# Mutating a nanobody against a Nocardioides cyclic nucleotide-binding domain

The target was a cyclic nucleotide-binding domain-containing protein from Nocardioides.

Target sequence, possibly one domain of the protein: MAADPEIVEALGRTDLFSGLGRKHLTAIASQARLVHHAEGKDITEQGGGAAGFHLIKEGNASVHVNGQDRPGLGPGDYFGEISMIDGQPRSATVHAETEMTTISIPSWSFHPILEEEPEVAKVLLKVLCARLRAVESAR

Starting nanobody, numbered sequentially along the chain: QVQLVESGGGLVQSGDSLRLSCTASGRTIEYYNVGWYRQAPGKRRELVADIKTNGYTKYADSVKGRFTISRDNTKDTVYLQMNSLKPEDTAVYYCNARLPNGLLSYWGKGTQVTVSS

The predicted pose of the binder on its target:
């Protein structure tokens, strides 16, 4: 299935996927959907819904962890990548501050790529290691 | 904790340039997306410019073409070059560093920029 080139480019601009070549970016992009969110709605992975990744195309969101506000997320920012990878629900609430459009990838559609393409897993491991180092240096 | 120190603010005239610096504690800035925000009296804090860990940048429409954000990970510093300053740019400028997924977020204390006509 052909992937939207705009989605391929948007995914490639993230730190998460920037280490991947076009073959893998295209495979991941082919699993993506454009999803619209009304202003004021929580974009959560709660309940029986699929865990997933969301890259913001249009609009702005806020991230709430333990009731603390943080700088907003806007176009080019993403969330839900851990949930996409491990299939577990996200603990943080992401709230649409405006009407939003996201490029969204469900965990269930992403997992076969991880199982069959070791290069994707290697790139993601390096990103996750960088995250761990950031957490360790903040202590 | 990551500590952020802003510097470079001051009082300047319309049309002048300033360069703001945001320096992080330790060798940590390379792991974070860093944004410059500003808050004028009576207004909400707004994004001015943002730079990602991979170098991708974005700017508020009001500053495009005049401001440039850059990072030097070897100095643990992110810069905001502000050219062609206008009185409307008067605000306290804050640096924010956050993980790419928006978790672990830190704010500096801010630096005042005042642009007189």
């Amino acid at each position: 299935m052909a992937a939207d080139p705009e989605i391929v480019e948007a995914l490639g601009r993230t730190d998460l996927f920037s280490g991947l070549g076009r073959k893998h970016l295209t495979a991941i992009a082919s699993q993506a959907r454009l999803v619209h969110h009304a202003e004021g709605k929580d974009i959560t992975e709660q309940g029986g819904g699929a865990a997933g990744f969301h890259l913001i195309k249009e609009g702005n969101a806020s991230v709430h962890v333990n009731g603390q506000d943080r700088p907003g997320l806007g176009p080019g920012d993403y969330f839900g990548e851990i949930s996409m990878i491990d299939g577990q629900p996200r603990s943080a609430t992401v709230h649409a501050e405006t009407e939003m459009t996201t490029i969204s990838i469900p965990s269930w559609s992403f997992h076969p790529i991880l199982e069959e393409e070791p290069e994707v897993a290697k790139v993601l491991l390096k990103v996750l290691c960088a995250r761990l180092r950031a957490v360790e240096s903040a202590r | 904790q990551v500590q952020l120190v802003e510097s470079g603010g001051g009082l300047v005239q319309s049309g002048d340039s300033l360069r703001l610096s945001c320096t992080a504690s330790g060798r940590t800035i390379e792991y974070y997306n860093v944004g410059w925000y500003r808050q004028a009296p009576g207004k909400r804090r707004e994004l001015v410019a943002d730079i990602k860990t991979n170098g991708y940048t974005k700017y508020a429409d009001s500053v495009k073409g005049r401001f440039t954000i850059s990072r030097d990970n070897t100095k643990d510093t992110v810069y905001l070059q502000m050219n062609s300053l206008k009185p409307e740019d008067t605000a306290v400028y804050y640096c924010n560093a956050r993980l790419p997924n928006g978790l672990l977020s830190y704010w500096g204390k801010g630096t005042q920029v005042t642009v007189s006509s």

All structures and outcomes here were predicted by computation, and none was tested experimentally.

## Design 1

Binder Pro100 was mutated to Tyr, Asn101 to Gly and Ser105 to Gln, all in the CDR3 loop. Pro100 had rested against target Asp15 and Arg131, Asn101 had hydrogen-bonded to target Glu81, and Ser105 had touched target Arg70.

Predicted binding was much weaker, so the starting nanobody remained the baseline. The variant could not be placed reliably on the target. Removing a rigid proline and adding a flexible glycine may have loosened the loop.

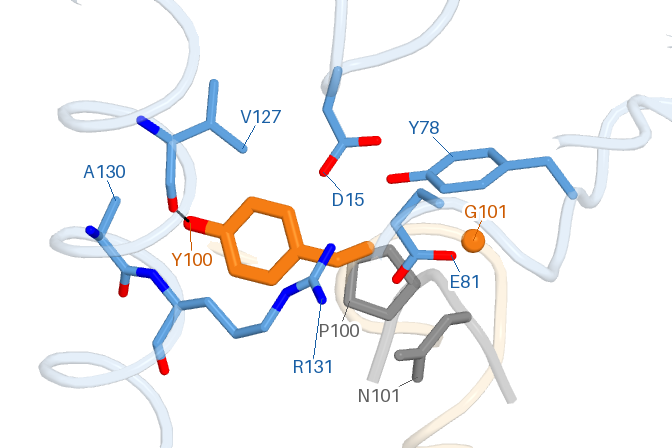
Pro100 to Tyr and Asn101 to Gly near target Asp15, Glu81 and Arg131, with old side chains gray, new ones orange and target residues blue. These views use one predicted model apiece and draw its polar contacts as dashes; the text follows the consensus of the predictions, so the two can differ.

## Design 2

Binder Asn33, a CDR1 residue with no consistent target contact, was mutated to Thr.

The mutation was computed to be favorable and entered the baseline. Thr33 made no consistent contact either, but binder Arg98 gained a salt bridge to target Asp77, while binder Leu99 and Pro100 settled against target Arg131 and Tyr78, respectively. The branched threonine probably acted indirectly, by helping to position CDR3.

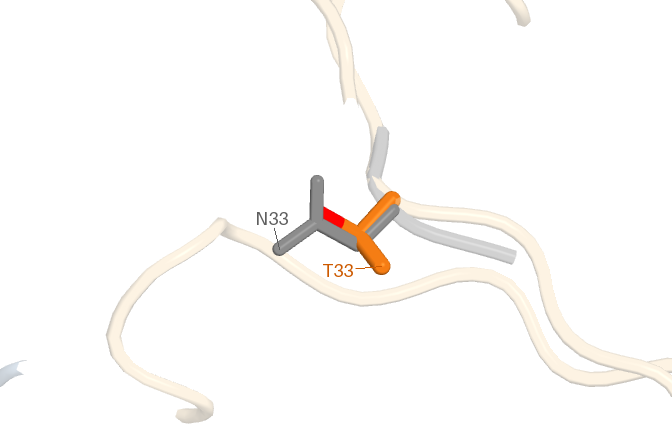
Asn33 to Thr, with no target residue near enough to draw.

## Design 3

In CDR3, Asn96 was mutated to Gln, Asn101 to Asp and Ser105 to Arg. Asn96 had lain against target Pro71, Asn101 had hydrogen-bonded to target Glu81, and Ser105 had grazed target Asp69, Arg70 and Pro71.

The combination was computed to be strongly unfavorable and was dropped. No dependable binding arrangement emerged, so contacts could not show whether the new charges or the longer Gln96 were responsible.

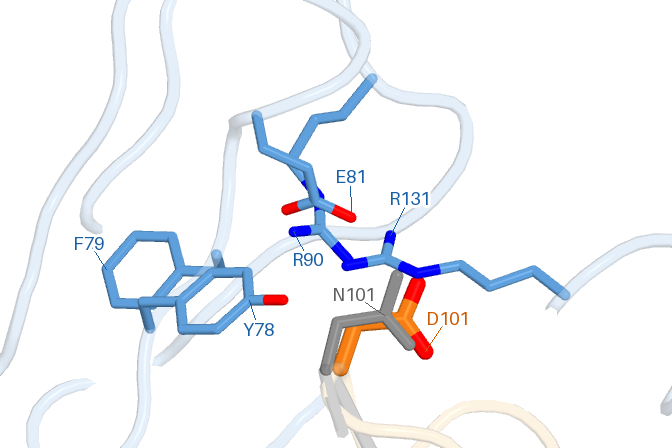
Asn101 to Asp near target Tyr78, Phe79 and Glu81.

## Design 4

Binder Tyr31 was mutated to Thr in CDR1, with Leu99 to Asn and Ser105 to Asp in CDR3. Tyr31 had covered Ala130, Arg133 and Ala134 on a target helix, Leu99 had met that helix at Arg131, and Ser105 had brushed the target loop around Arg70.

Predicted binding became far weaker, and the baseline stood. The complex was too uncertain to interpret, though smaller polar side chains plausibly covered the helix less well.

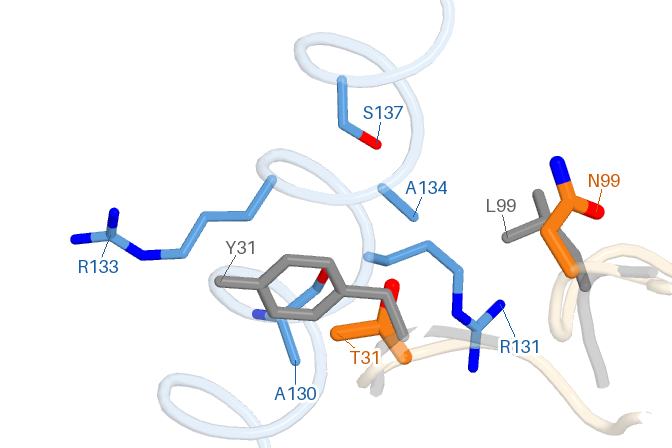
Tyr31 to Thr and Leu99 to Asn, overlaid on the earlier pose, near target Ala130, Arg131, Arg133 and Ala134.

## Design 5

Binder Lys58 in CDR2 was mutated to Asn. The lysine had formed a salt bridge with target Asp77 and a hydrogen bond to the backbone of target Pro75.

With weaker predicted binding, this design was set aside. Asn58 found no lasting partner, binder Thr28 left target Ser137, and binder Leu99 and Pro100 left target Arg131. In this setting, the shorter, neutral side chain apparently could not hold the same alignment.

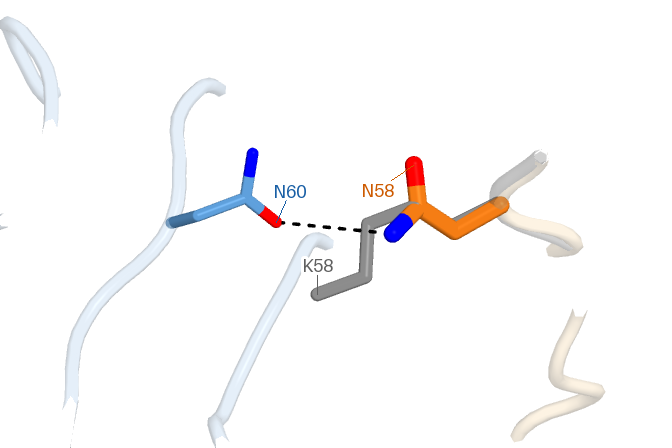
Lys58 to Asn near target Asn60, with the old binder overlaid on the new pose.

## Design 6

Binder Tyr31 was mutated to Pro, Leu99 to Gln and Leu104 to Ile. All three had lain along the target helix: Tyr31 around Ala130 and Ala134, Leu99 at Arg131 and Leu104 at Val135.

The set was computed to be highly unfavorable and was discarded. Each new residue only skimmed the target, and binder Tyr32 lost its hydrogen bond to target Ala134. Reduced packing on the helix probably outweighed new contacts with target Pro71 and Phe79.

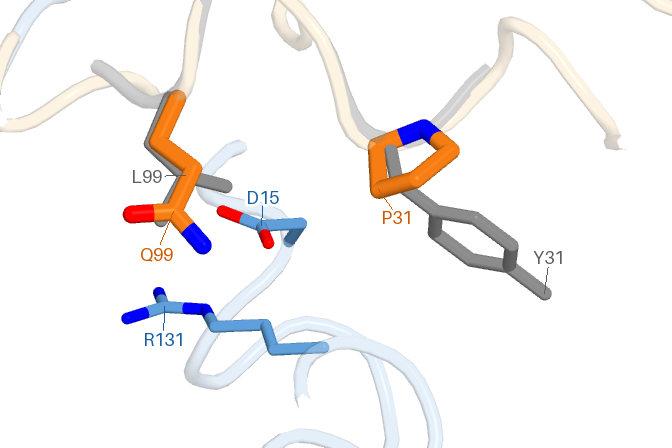
Tyr31 to Pro and Leu99 to Gln near target Asp15 and Arg131, with the old binder overlaid on the new pose.

## Design 7

Binder Thr28 was mutated to His in CDR1, with Thr53 to Lys and Asn54 to Arg in CDR2. Thr28 had touched target Ser137, and Thr53 had grazed target Asp15. Asn54 had met Asp15 and hydrogen-bonded to the target backbone at Arg13 and Thr14.

Predicted binding was weaker, leaving the baseline unchanged. Lys53 and Arg54 both reached Asp15, and Arg54 bonded to the target backbone at Gly12 and Arg13. However, His28 scarcely met Ser137, and binder Lys58 lost its bonds to target Pro75 and Asp77. Placing positive side chains beside an aspartate may have cost more elsewhere than it gained locally.

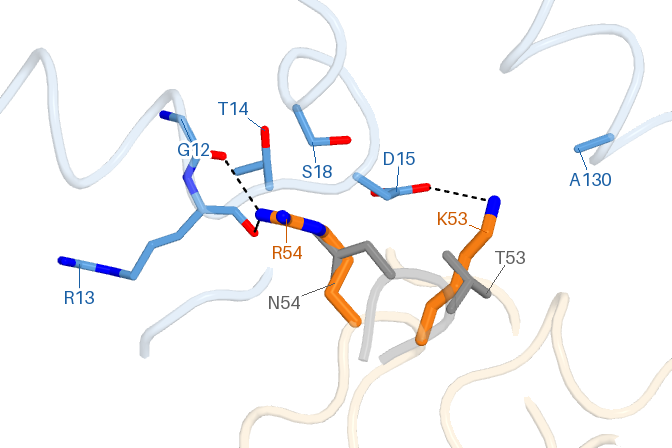
Asn54 to Arg and Thr53 to Lys near target Gly12, Arg13, Asp15 and Ser18.

## Design 8

Binder Tyr56 was mutated to Asp, Lys58 to Val and Asn101 to Tyr. In CDR2, Tyr56 had leaned on target Arg13 and Lys58 had bonded to target Pro75 and Asp77, while Asn101 had bonded to target Glu81.

Much weaker predicted binding ruled this design out. Its placement was unreliable, which left the cause open, although valine could make neither of lysine's side-chain bonds and aspartate lacked tyrosine's broad packing face.

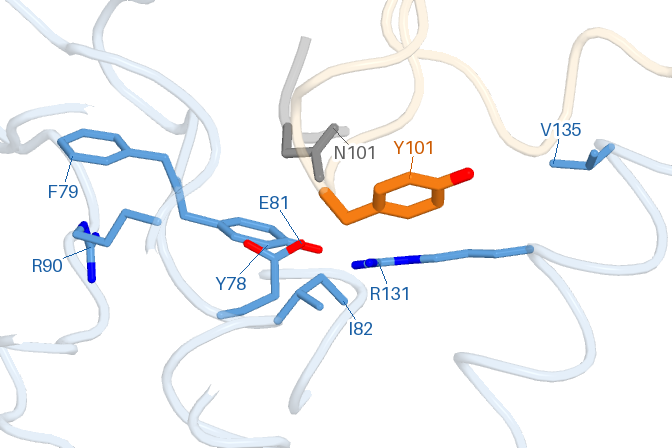
Asn101 to Tyr near target Tyr78, Phe79, Glu81 and Arg131.

## Design 9

Binder Tyr32 was mutated to Trp, Asn101 to Thr and Tyr106 to Trp. Tyr32, in CDR1, had sat against target Ala134 and hydrogen-bonded to its backbone. Asn101 had bonded to target Glu81, and Tyr106 had touched target Ala138.

These mutations were computed to be unfavorable and were not kept. Both tryptophans preserved the packing and Thr101 met target Tyr78, but both hydrogen bonds vanished, as did CDR3 contacts with target Arg131. Larger rings apparently did not compensate.

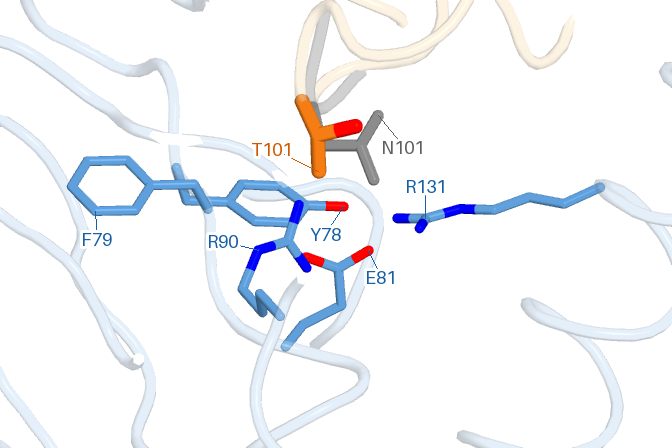
Asn101 to Thr near target Tyr78, Phe79 and Glu81.

## Design 10

In CDR2, Thr53 was mutated to Ile, Asn54 to Ala and Lys58 to Asn. Thr53 had grazed target Asp15, Asn54 had bonded to the target backbone at Arg13 and Thr14, and Lys58 had engaged target Pro75 and Asp77.

Predicted binding was stronger, and all three mutations joined Thr33 in the baseline. Ile53 and Ala54 lay against Asp15, and Asn58 hydrogen-bonded to the Pro75 backbone. Binder Lys52 and Tyr56 gained contact with target Gly76, and binder Asn101 with target Phe79. Lys58 to Asn alone had been computed to be unfavorable, so its companions may have reseated CDR2, bringing the shorter side chain within reach.

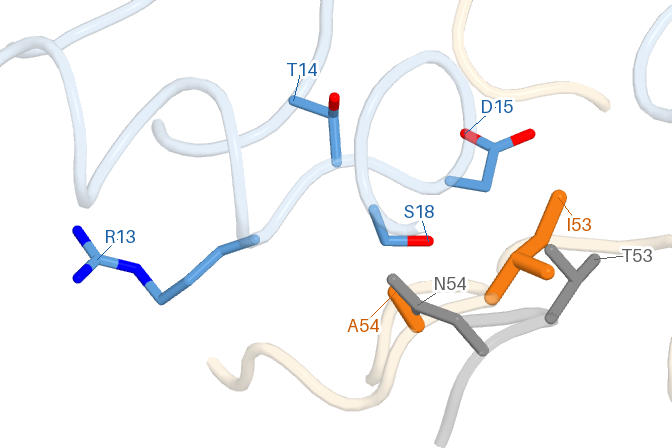
Asn54 to Ala and Thr53 to Ile near target Arg13, Thr14 and Asp15.

## Design 11

In CDR3, Leu99 was mutated to Ile, Leu104 to Met and Ser105 to Val. Leu99 had contacted target Arg131, Leu104 target Ala134 and Val135, and Ser105 target Pro71.

The baseline was retained because predicted binding was weaker. Ile99 still met Arg131, but Met104 kept only Val135, and Val105 merely brushed target Arg70. Binder Gln1 also lost its backbone hydrogen bond to target Arg139. Shape seemed to matter here beyond hydrophobicity alone.

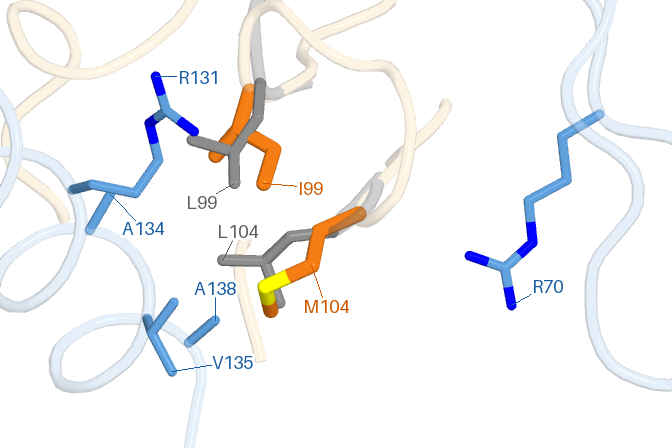
Leu104 to Met and Leu99 to Ile near target Arg131, Ala134 and Val135.

## Design 12

Binder Tyr32 was mutated to Ile. In the baseline, it had rested on target Ala134 and hydrogen-bonded to both that residue's backbone and target Ser137.

This single mutation was computed to be strongly unfavorable and was rejected. Ile32 had no stable target contact, and binder Gln1, Thr28 and Tyr31 lost contacts on or just beyond the same helix. Tyrosine's reach and hydroxyl group probably anchored this edge of the interface.

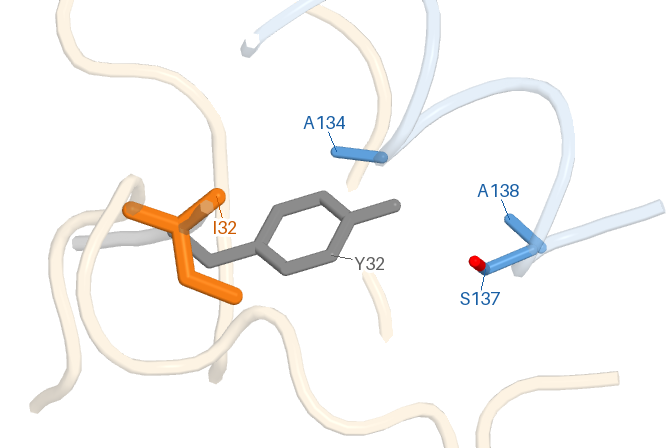
Tyr32 to Ile near target Ala134, Ser137 and Ala138.

## Design 13

Binder Ala54 was mutated to Tyr, Asn96 to Phe and Ser105 to Gln. Ala54 had touched target Asp15, and the other two target Pro71.

Predicted binding was far weaker, and the baseline held. All three kept their partners, while Tyr54 added a hydrogen bond to target Ser18 and Gln105 reached target Arg70. Elsewhere, binder Thr28, Tyr31 and Asn101 lost contacts, suggesting that the added bulk shifted the nanobody, though this did not clearly explain so large a decline.

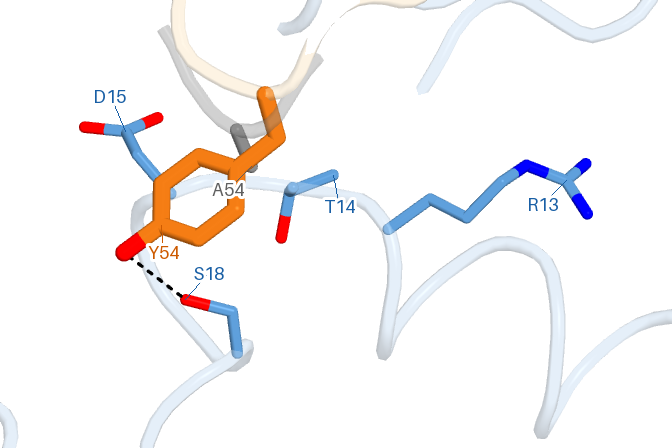
Ala54 to Tyr near target Arg13, Asp15 and Ser18.

## Design 14

Binder Tyr56 was mutated to Phe, Asn101 to Asp and Leu103 to Ile. Tyr56 had contacted target Arg13 and Gly76, Asn101 target Phe79 and Glu81, and Leu103 had skimmed a target patch including Val65 and Ala92.

Predicted binding was essentially unchanged, so the baseline stayed. Phe56 kept both contacts without a hydroxyl. Asp101 stayed on Phe79 but lost the Glu81 hydrogen bond, whereas Ile103 settled onto Val65 and Ala92 and bonded through its backbone to target Arg70. Gains and losses may have cancelled.

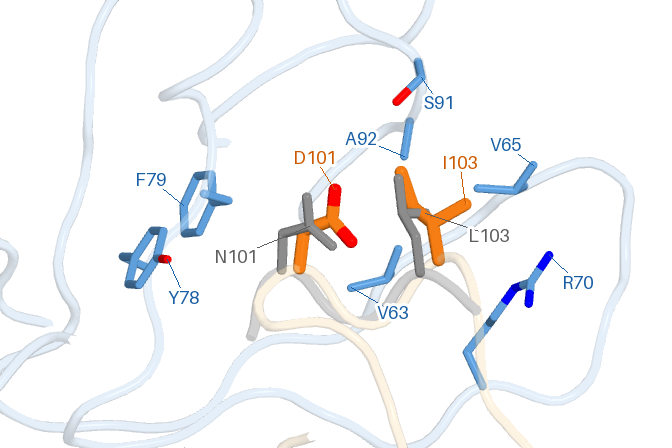
Asn101 to Asp and Leu103 to Ile near target Val65, Arg70, Phe79 and Ala92.

## Design 15

Binder Tyr32, which had hydrogen-bonded to target Ala134 and Ser137, was mutated to Val.

The mutation was computed to be unfavorable, and tyrosine was kept. Val32 hardly reached Ala134 and made neither bond. Like isoleucine, it was probably too short and nonpolar for this site, although the surrounding contacts survived this time, perhaps limiting the damage.

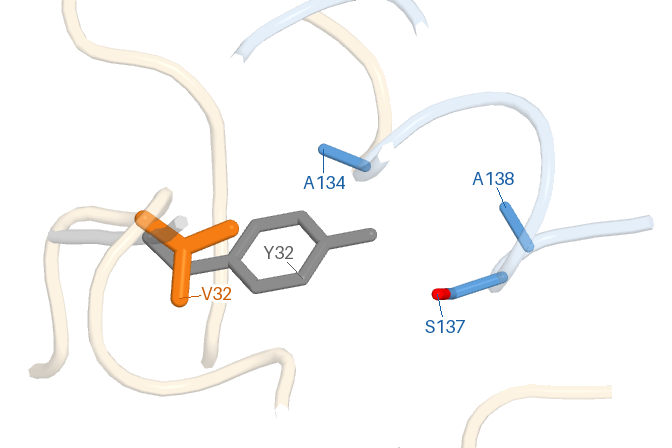
Tyr32 to Val near target Ala134, Ser137 and Ala138.

## Design 16

Binder Ile53 was mutated to Leu, Asn58 to His and Asn96 to Gln. Ile53 had touched target Asp15, Asn58 had bonded to the backbone of target Pro75, and Asn96 had lain against target Pro71.

Weaker predicted binding left the baseline in place. Leu53 still met Asp15, His58 touched Pro75 without a hydrogen bond, and Gln96 bonded to the Pro71 backbone. Binder Tyr56 left target Gly76 and binder Asn101 left target Phe79, so the fit gained in design 10 may have been partly undone.

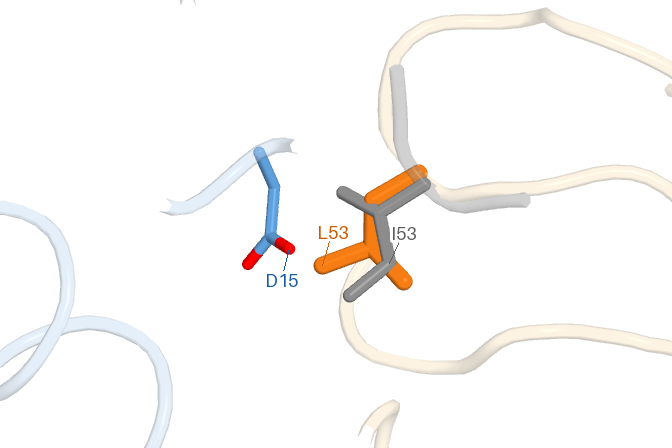
Ile53 to Leu beside target Asp15.

## Design 17

Binder Ala54 was mutated to Gly, Gly102 to Ile and Ser105 to Tyr. Ala54 had contacted target Asp15, Gly102 had grazed target Val63, Arg70 and Leu73, and Ser105 had touched target Pro71.

The design was computed to be highly unfavorable and was not adopted. Ile102 and Tyr105 made fuller contact around Arg70, but Gly54 left Asp15, and binder Gln1, Thr28 and Leu99 lost target Arg139, Ser137 and Arg131, respectively. Extra bulk on one side may have tilted the nanobody off the helix.

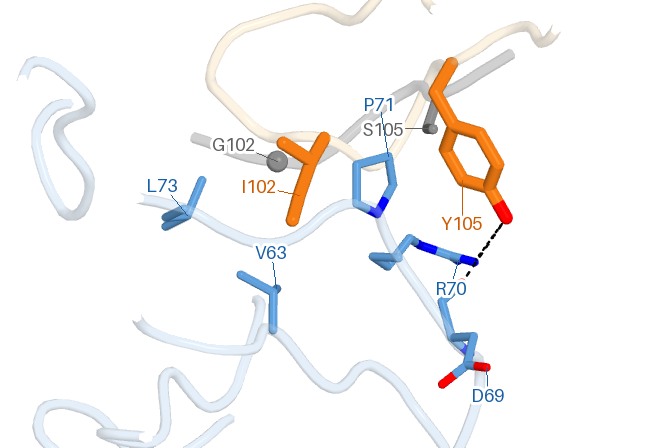
Gly102 to Ile and Ser105 to Tyr near target Val63, Arg70, Pro71 and Leu73.

## The best design and what the predictions favored

Design 10 was best overall, carrying Asn33 to Thr, Thr53 to Ile, Asn54 to Ala and Lys58 to Asn. Its predicted binding was much stronger than the starting nanobody's, with moderate confidence in the modelled interface.

Final sequence: QVQLVESGGGLVQSGDSLRLSCTASGRTIEYYTVGWYRQAPGKRRELVADIKIAGYTNYADSVKGRFTISRDNTKDTVYLQMNSLKPEDTAVYYCNARLPNGLLSYWGKGTQVTVSS

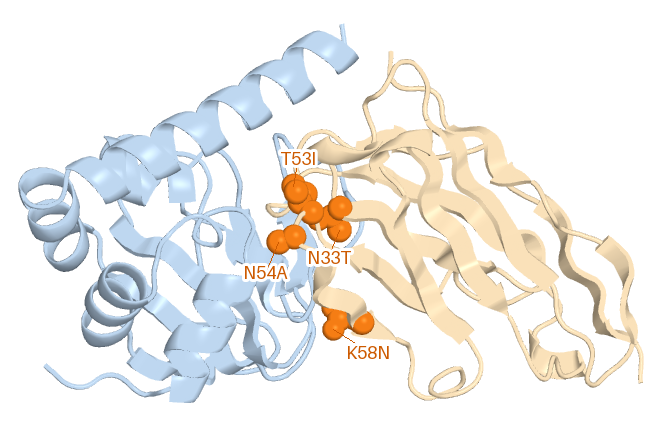
The final complex, with the target pale blue, the binder pale orange and side chains that differ from the start as orange spheres.

Along the target helix from Ala130 to Ala138, the predictions favored aromatic and hydrophobic cover from binder Tyr31, Tyr32, Leu99 and Leu104. The evidence was clearest for Tyr32, which supplied both packing and hydrogen bonds. Away from direct contact, threonine was preferred to asparagine at binder position 33.

In CDR2, the favored combination put nonpolar Ile53 and small Ala54 against target Asp15, with Asn58 bonding to target Pro75. An aromatic ring at binder position 56 covered target Arg13, and positive binder Lys52 and Arg98 paired with target Asp77, though neither was mutated. Binder Pro100 and Asn101 met target Tyr78, Phe79 and Glu81.

The predictions disfavored short aliphatic residues at binder position 32 and, less certainly because the mutations came in groups, polar replacements for Leu99 and added bulk at positions 54, 96, 102 and 105. New local contacts seldom helped when the nanobody lost its hold on the target helix.